The binder in these models covers one side of SycN, a type III secretion chaperone from Bordetella, where a β-sheet presents an edge strand and an open face next to a helix. Every structure here is computed, and every verdict on binding is a prediction rather than a measurement.

The target sequence is: MNTADRALHQFGQDIGIEGLAFGPSGSASLALSNGRRLGVECVAGAALVHLAQRVERDAASVLLAAWKRAHGQRGSAASIQTSLWSEGSEDWIVAQTRLPERSLDAAALRLAVLGLTNWLDRLEA

The starting minibinder, 63 residues long, is: MKRYAFEGKNPDYPDFDAILLVEEDGKYFAQLINLDDESKNKTEEISKEDFERLVRENYLRII

Modelled complex:
Amino acid sequence: MNTADRALHQFGQDIGIEGLAFGPSGSASLALSNGRRLGVECVAGAALVHLAQRVERDAASVLLAAWKRAHGQRGSAASIQTSLWSEGSEDWIVAQTRLPERSLDAAALRLAVLGLTNWLDRLEA
Amino acid sequence: MKRYAFEGKNPDYPDFDAILLVEEDGKYFAQLINLDDESKNKTEEISKEDFERLVRENYLRII
């Protein structure tokens, strides 16, 4: 079991989920009780952590306004990257952060998820 | 209709800060956004192959 596997397993135990593990593609996902979806994917030496929220209004307009407000306040490569994924009638705003895979641990995962949660919570304000 | 929006500079479009990739009625578009100068925003029709590549590349880059 490598560093990322141990980190994910421990993170799962911390939130009450036994045996949380990456699948064959190097990804894991969880449906959270608030309707958000948490995902972790190991690729190219990084652990990519995302939190996705379904939205009922024009997600593109909301996201572009958020980008305009934040633009110029922090350079490129902000610690949280955002995207829209829309298919049919479902719009998802996805907040995502990147952690180094080699030094991943459960604490880093918890902090990443907290940051993503706070970002999404502020969208709802 | 399918839409994917990504913040961040894309190497294909170095003068733009964000991209919306749209599929509608079998046609594919890239809506290019300059967050500093809205008058530069434009829409380009793109191939299905470019749409799929851009979605994949932006997903991996953001991550």

Each design edits the best binder so far, called the parent.

What is the predicted net effect of A5S/E7M? Binder Ala5 and Glu7 lie on the first strand, with no assignable contacts because the starting design cannot be placed reliably. A net loss. The variant cannot be placed either, so contacts offer no explanation.

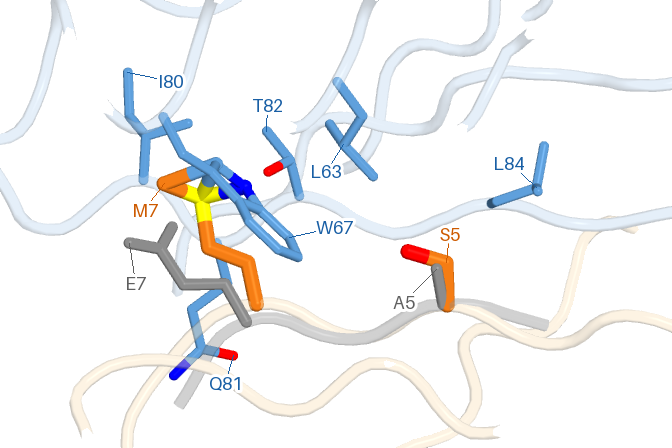
A5S/E7M near target Trp67 and Leu84, with old side chains gray, new ones orange and target residues blue. Dashes in these pictures mark polar contacts in a single prediction; the description keeps to bonds found in a majority of the models.

Does Y4F/I33V, on the first and third strands of that same unplaced parent, cost anything? No, predicted binding holds. Trimming a hydroxyl and a methyl leaves the placement uncertain, and the parent stays.

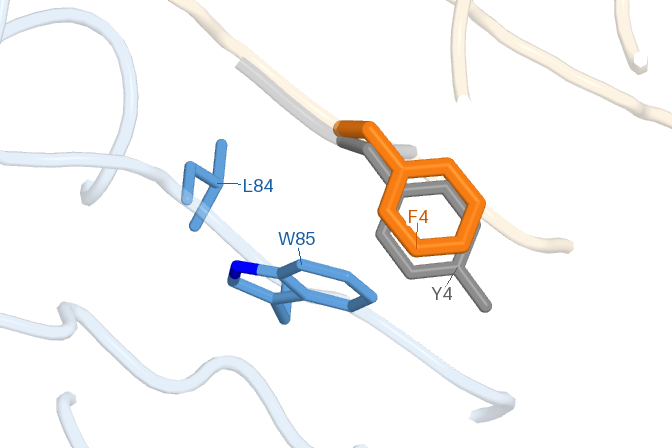
Y4F near target Leu84 and Trp85.

True or false: A5G/E7R, back on the first strand, weakens predicted binding. False, it strengthens it, and this becomes the parent. The binder now settles, with Gly5 hydrogen bonding backbone to backbone with target Leu84, and Arg7 lying against target Trp67 and Ala70. Glycine may let the strands approach while arginine covers the helix, though neither edit is tested alone.

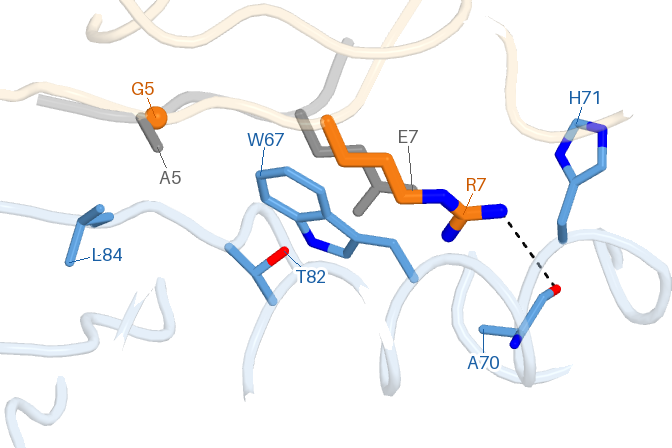
A5G/E7R with target Trp67, Ala70 and Leu84.

Does R7K/A18S push predicted affinity up or down? Binder Arg7 and second-strand Ala18 both touch target Trp67. Down, and the binder loses its reliable placement. Lysine lacks arginine's flat guanidinium and serine is more polar than alanine, so either could suit the indole ring less well.

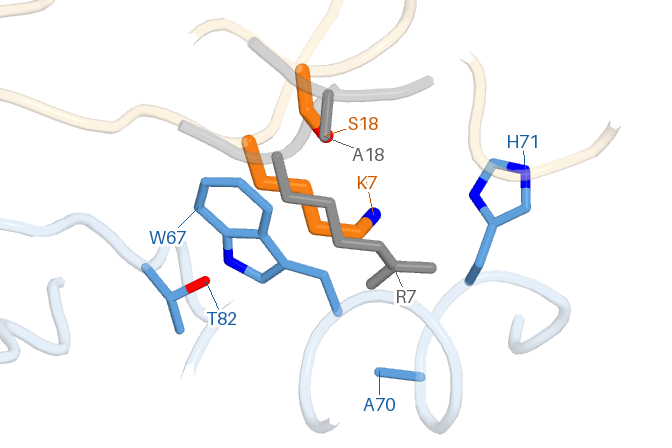
R7K/A18S around target Trp67 and Ala70.

Would one expect Y59W to bind less well? Tyr59, in the binder's helix, rests on target Trp85 and hydrogen bonds to target Glu41 and, through its backbone, Gln96. No, much better binding is predicted, and this is the new parent. Trp59 keeps those interactions and adds packing against target His50, Val94 and Gln96, while binder Phe6 and Val55 close in on Trp85. The larger ring probably fills the sheet's face better while still donating a hydrogen bond.

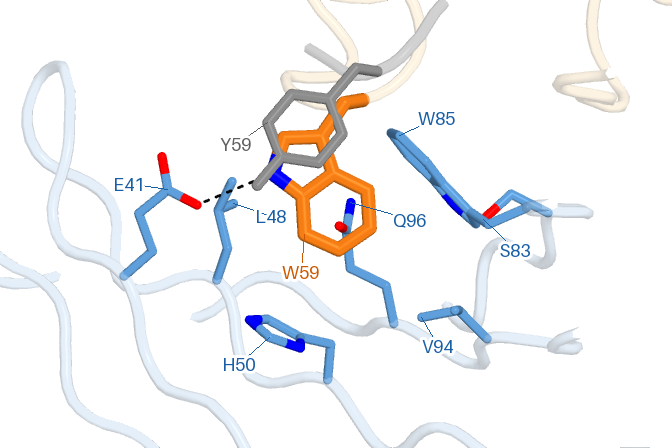
Y59W among target Glu41, His50, Trp85, Val94 and Gln96.

What is the net effect of L60A next door? Binder Leu60 touches target Val43, and its backbone bonds to target Arg98. A predicted loss. The backbone bond survives, but alanine falls short of Val43, so the likely cost is hydrophobic cover.

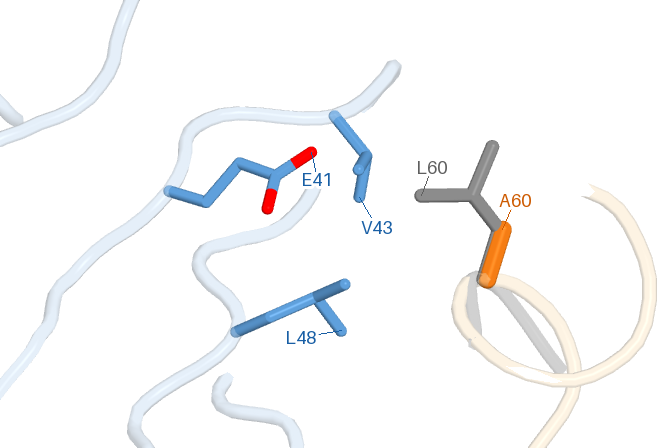
L60A beside target Val43 and Leu48.

Does R3Q/E38D cost anything? Binder Arg3 pairs its backbone with target Ser86, and loop residue Glu38 forms a salt bridge with target Lys68. No, predicted binding is about the same, and the parent stays. Both interactions persist, which probably explains the tolerance, and Gln3 also touches target Leu84.

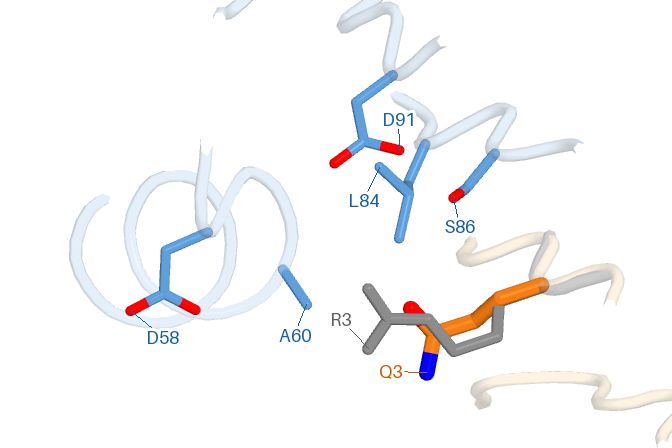
R3Q near target Asp58, Leu84 and Ser86.

True or false: R3Y/R7Y, replacing the arginines at target Ser86 and at Trp67 and Ala70, weakens predicted binding. True, and greatly. The tyrosines keep these contacts and add others, including a hydrogen bond from Tyr7 to target His71. But binder Met1 loses its backbone pairing with target Gly88, and the Lys68 salt bridge breaks. The rings may shift the binder out of its seat.

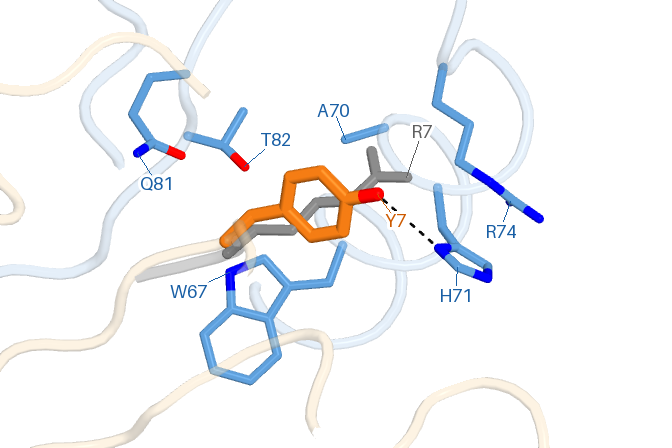
R7Y with target Trp67, Ala70, His71 and Gln81.

Which way does R61L move predicted affinity? Arg61, in the binder's tail, touches target Gln81. Neither way, it seems, so the parent stays. Leu61 finds no lasting partner, while the backbone of binder Arg7 bonds to Gln81. The original contact appears dispensable.

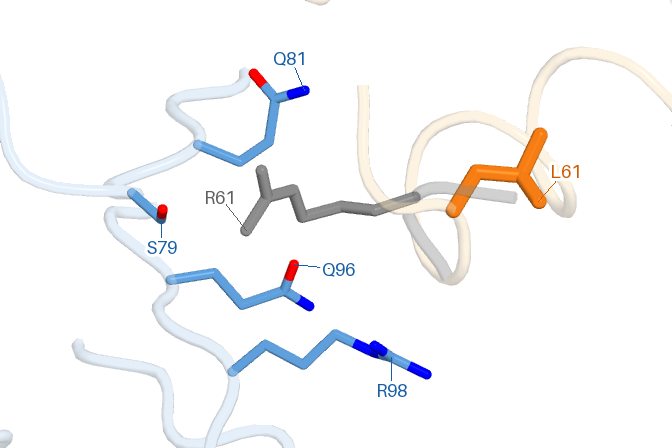
R61L near target Gln81 and Arg98.

Should D36Q bind less well, given that Asp36 in a binder loop hydrogen bonds to target His71? No, comparable binding is expected, and the edit is not kept. Gln36 simply leans on the histidine, suggesting that the bond is replaceable.

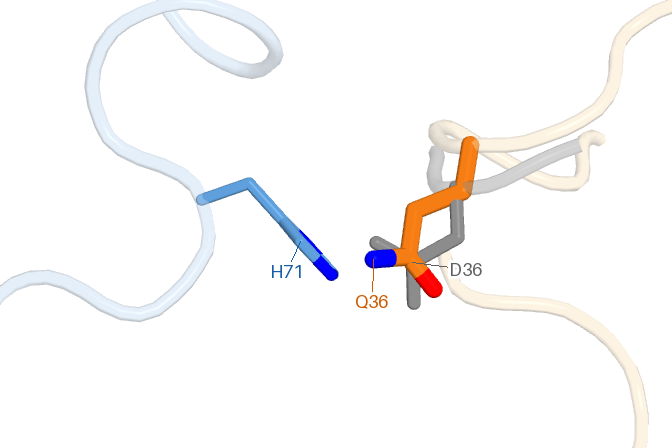
D36Q beside target His71.

What is the net effect of G5E/L35G? Binder Gly5 pairs with target Leu84, and loop residue Leu35 touches target Trp67, Lys68 and His71. A large predicted loss, with no reliable placement left. Glutamate may crowd the strand pairing, and glycine removes a hydrophobic side chain facing the helix; either could be responsible.

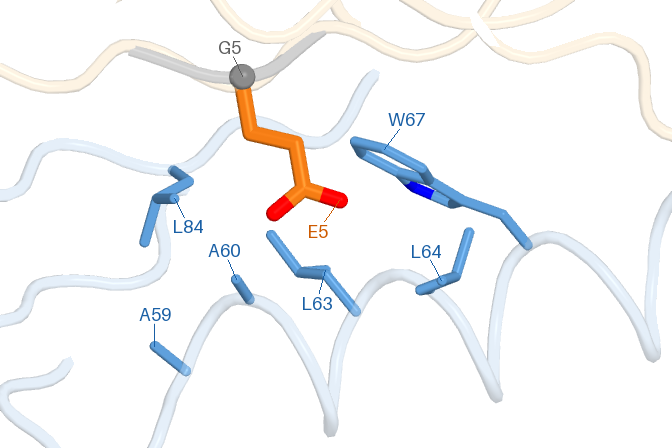
G5E, laid onto the parent's pose, near target Leu64, Trp67 and Leu84.

Does R56I/I63L cost anything? Neither Arg56 in the binder's helix nor Ile63 at its tip has a lasting target contact. No, it gains predicted binding and becomes the parent. Leu63 reaches target Gln81, while Ile56 stays out of contact. Leucine's different branching may help, but an indirect effect of Ile56 cannot be excluded.

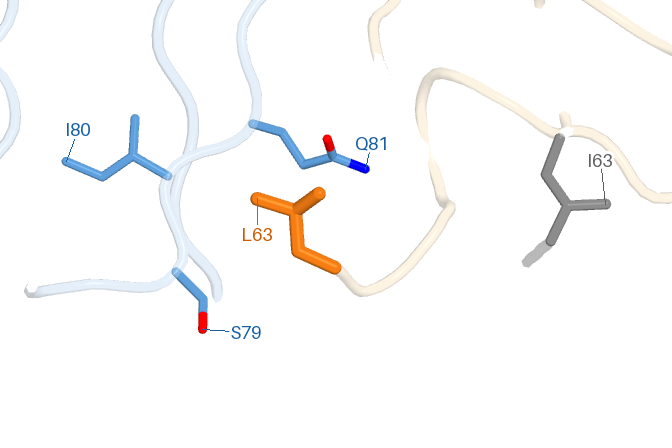
I63L near target Gln81, with the old binder laid onto the new pose.

True or false: Y4N/I33W weakens predicted binding. Binder Tyr4 lies against target Trp85 and Glu87, hydrogen bonding to the latter, and Ile33 touches target Leu64. True, by a wide margin. Trp33 adds target Trp67, but Asn4 only grazes Leu84. Binder Phe6 and Val55 also leave Trp85, and Trp59 loses its bond to target Glu41. Removing the ring may loosen this whole cluster, though the bulkier Trp33 could also displace it.

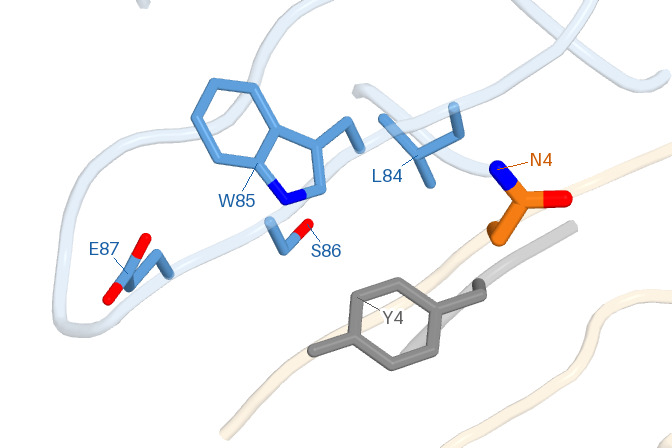
Y4N with target Leu84, Trp85 and Glu87.

Does R3N/D17N send predicted affinity up or down? In this parent, binder Arg3 adds a salt bridge with target Asp58 to its backbone pairing, and second-strand Asp17 touches target His71. Down. Asn3 keeps the pairing and touches target Leu84 but loses the bridge, while Asn17 hardly reaches His71. Either loss may matter, although glutamine at position 3 is tolerated in an earlier parent lacking that bridge.

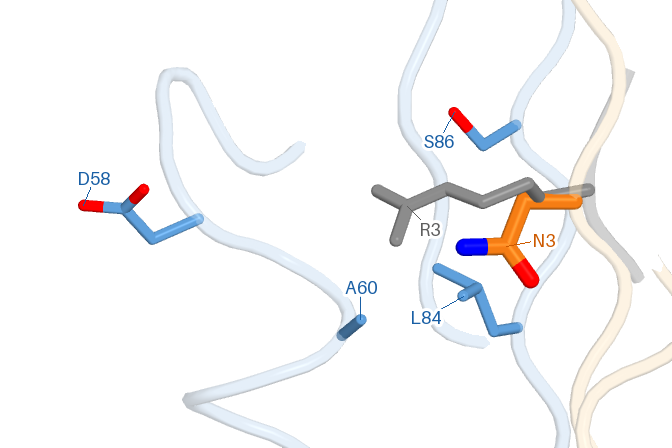
R3N near target Asp58, Leu84 and Ser86.

Would one expect R61Q/L63N to bind less well? Binder Arg61 brushes target Gln81 and Arg98, and Leu63 rests on Gln81. Yes, far weaker binding is predicted. Gln61 has no lasting contact, Asn63 moves to target Leu48 and bonds to Gln96, and binder Trp59 loses its bond to target Glu41. Since position 61 tolerates leucine, the polar tip is the likelier cause, though it is not isolated.

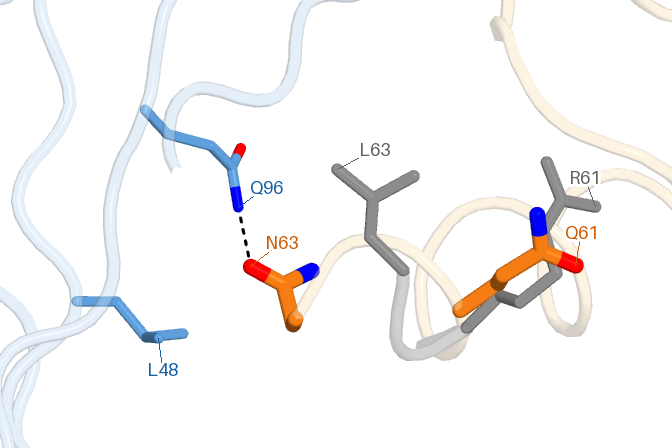
R61Q/L63N near target Leu48 and Gln96, with the old binder laid onto the new pose.

What is the net effect of F6M/L20M? Binder Phe6 sits on target Ser83 and Trp85, while second-strand Leu20 just reaches target Leu84. A large predicted loss. Met20 gains contact with target Ala60, Trp67 and Leu84, but Met6 leaves Trp85 and only skims its neighbors, and binder Leu60 and Leu63 lose their hold on the target. A flexible chain may be a poor substitute for the flat ring.

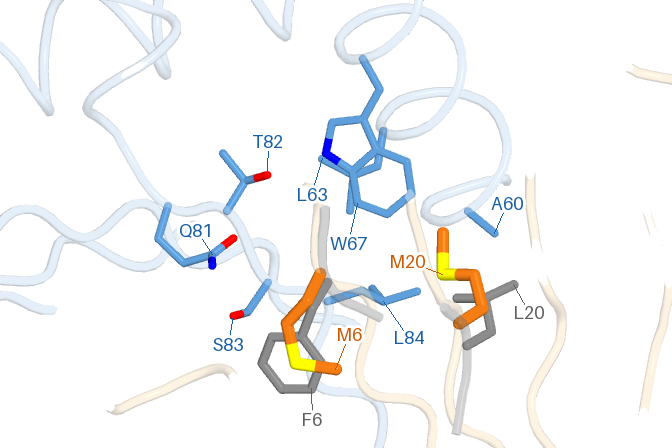
F6M/L20M with target Ala60, Trp67, Ser83 and Leu84.

The best design overall carries A5G/E7R, Y59W and R56I/I63L, and is predicted to bind far better than the start, with a confidently modelled interface: MKRYGFRGKNPDYPDFDAILLVEEDGKYFAQLINLDDESKNKTEEISKEDFERLVIENWLRIL

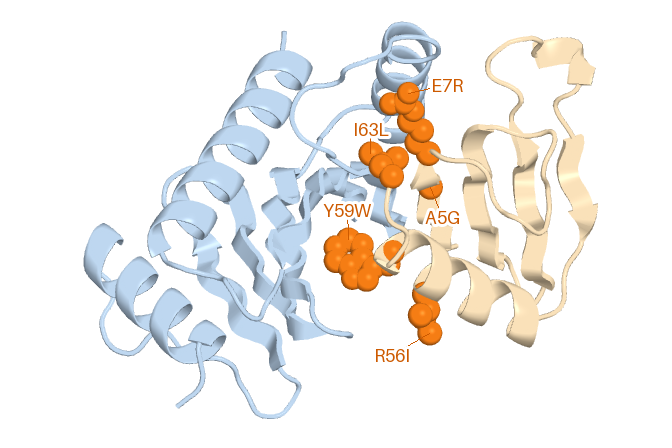
The final complex, with the target pale blue, the binder pale orange and side chains changed from the start as orange spheres.

The predictions favor a binder whose first strand extends the target's sheet, pairing backbones with target Leu84, Ser86 and Gly88, with glycine at binder position 5. On the sheet's face, they favor surrounding target Trp85 with binder Tyr4, Phe6, Val55 and Trp59. That tryptophan is the clearest single gain, combining a broad ring with a hydrogen bond to target Glu41. Leucine is favored over alanine at binder position 60, and more tentatively at 63.

Along the target's helix, the favored arrangement puts binder Arg7, Ala18 and Leu35 against Trp67, with an acidic residue at 38 facing target Lys68. Binder positions 36 and 61 appear more forgiving. Paired edits leave individual blame uncertain, but the predictions argue against removing the aromatic rings around target Trp85, crowding the paired strand, or adding bulk that wins local contacts while disturbing those elsewhere.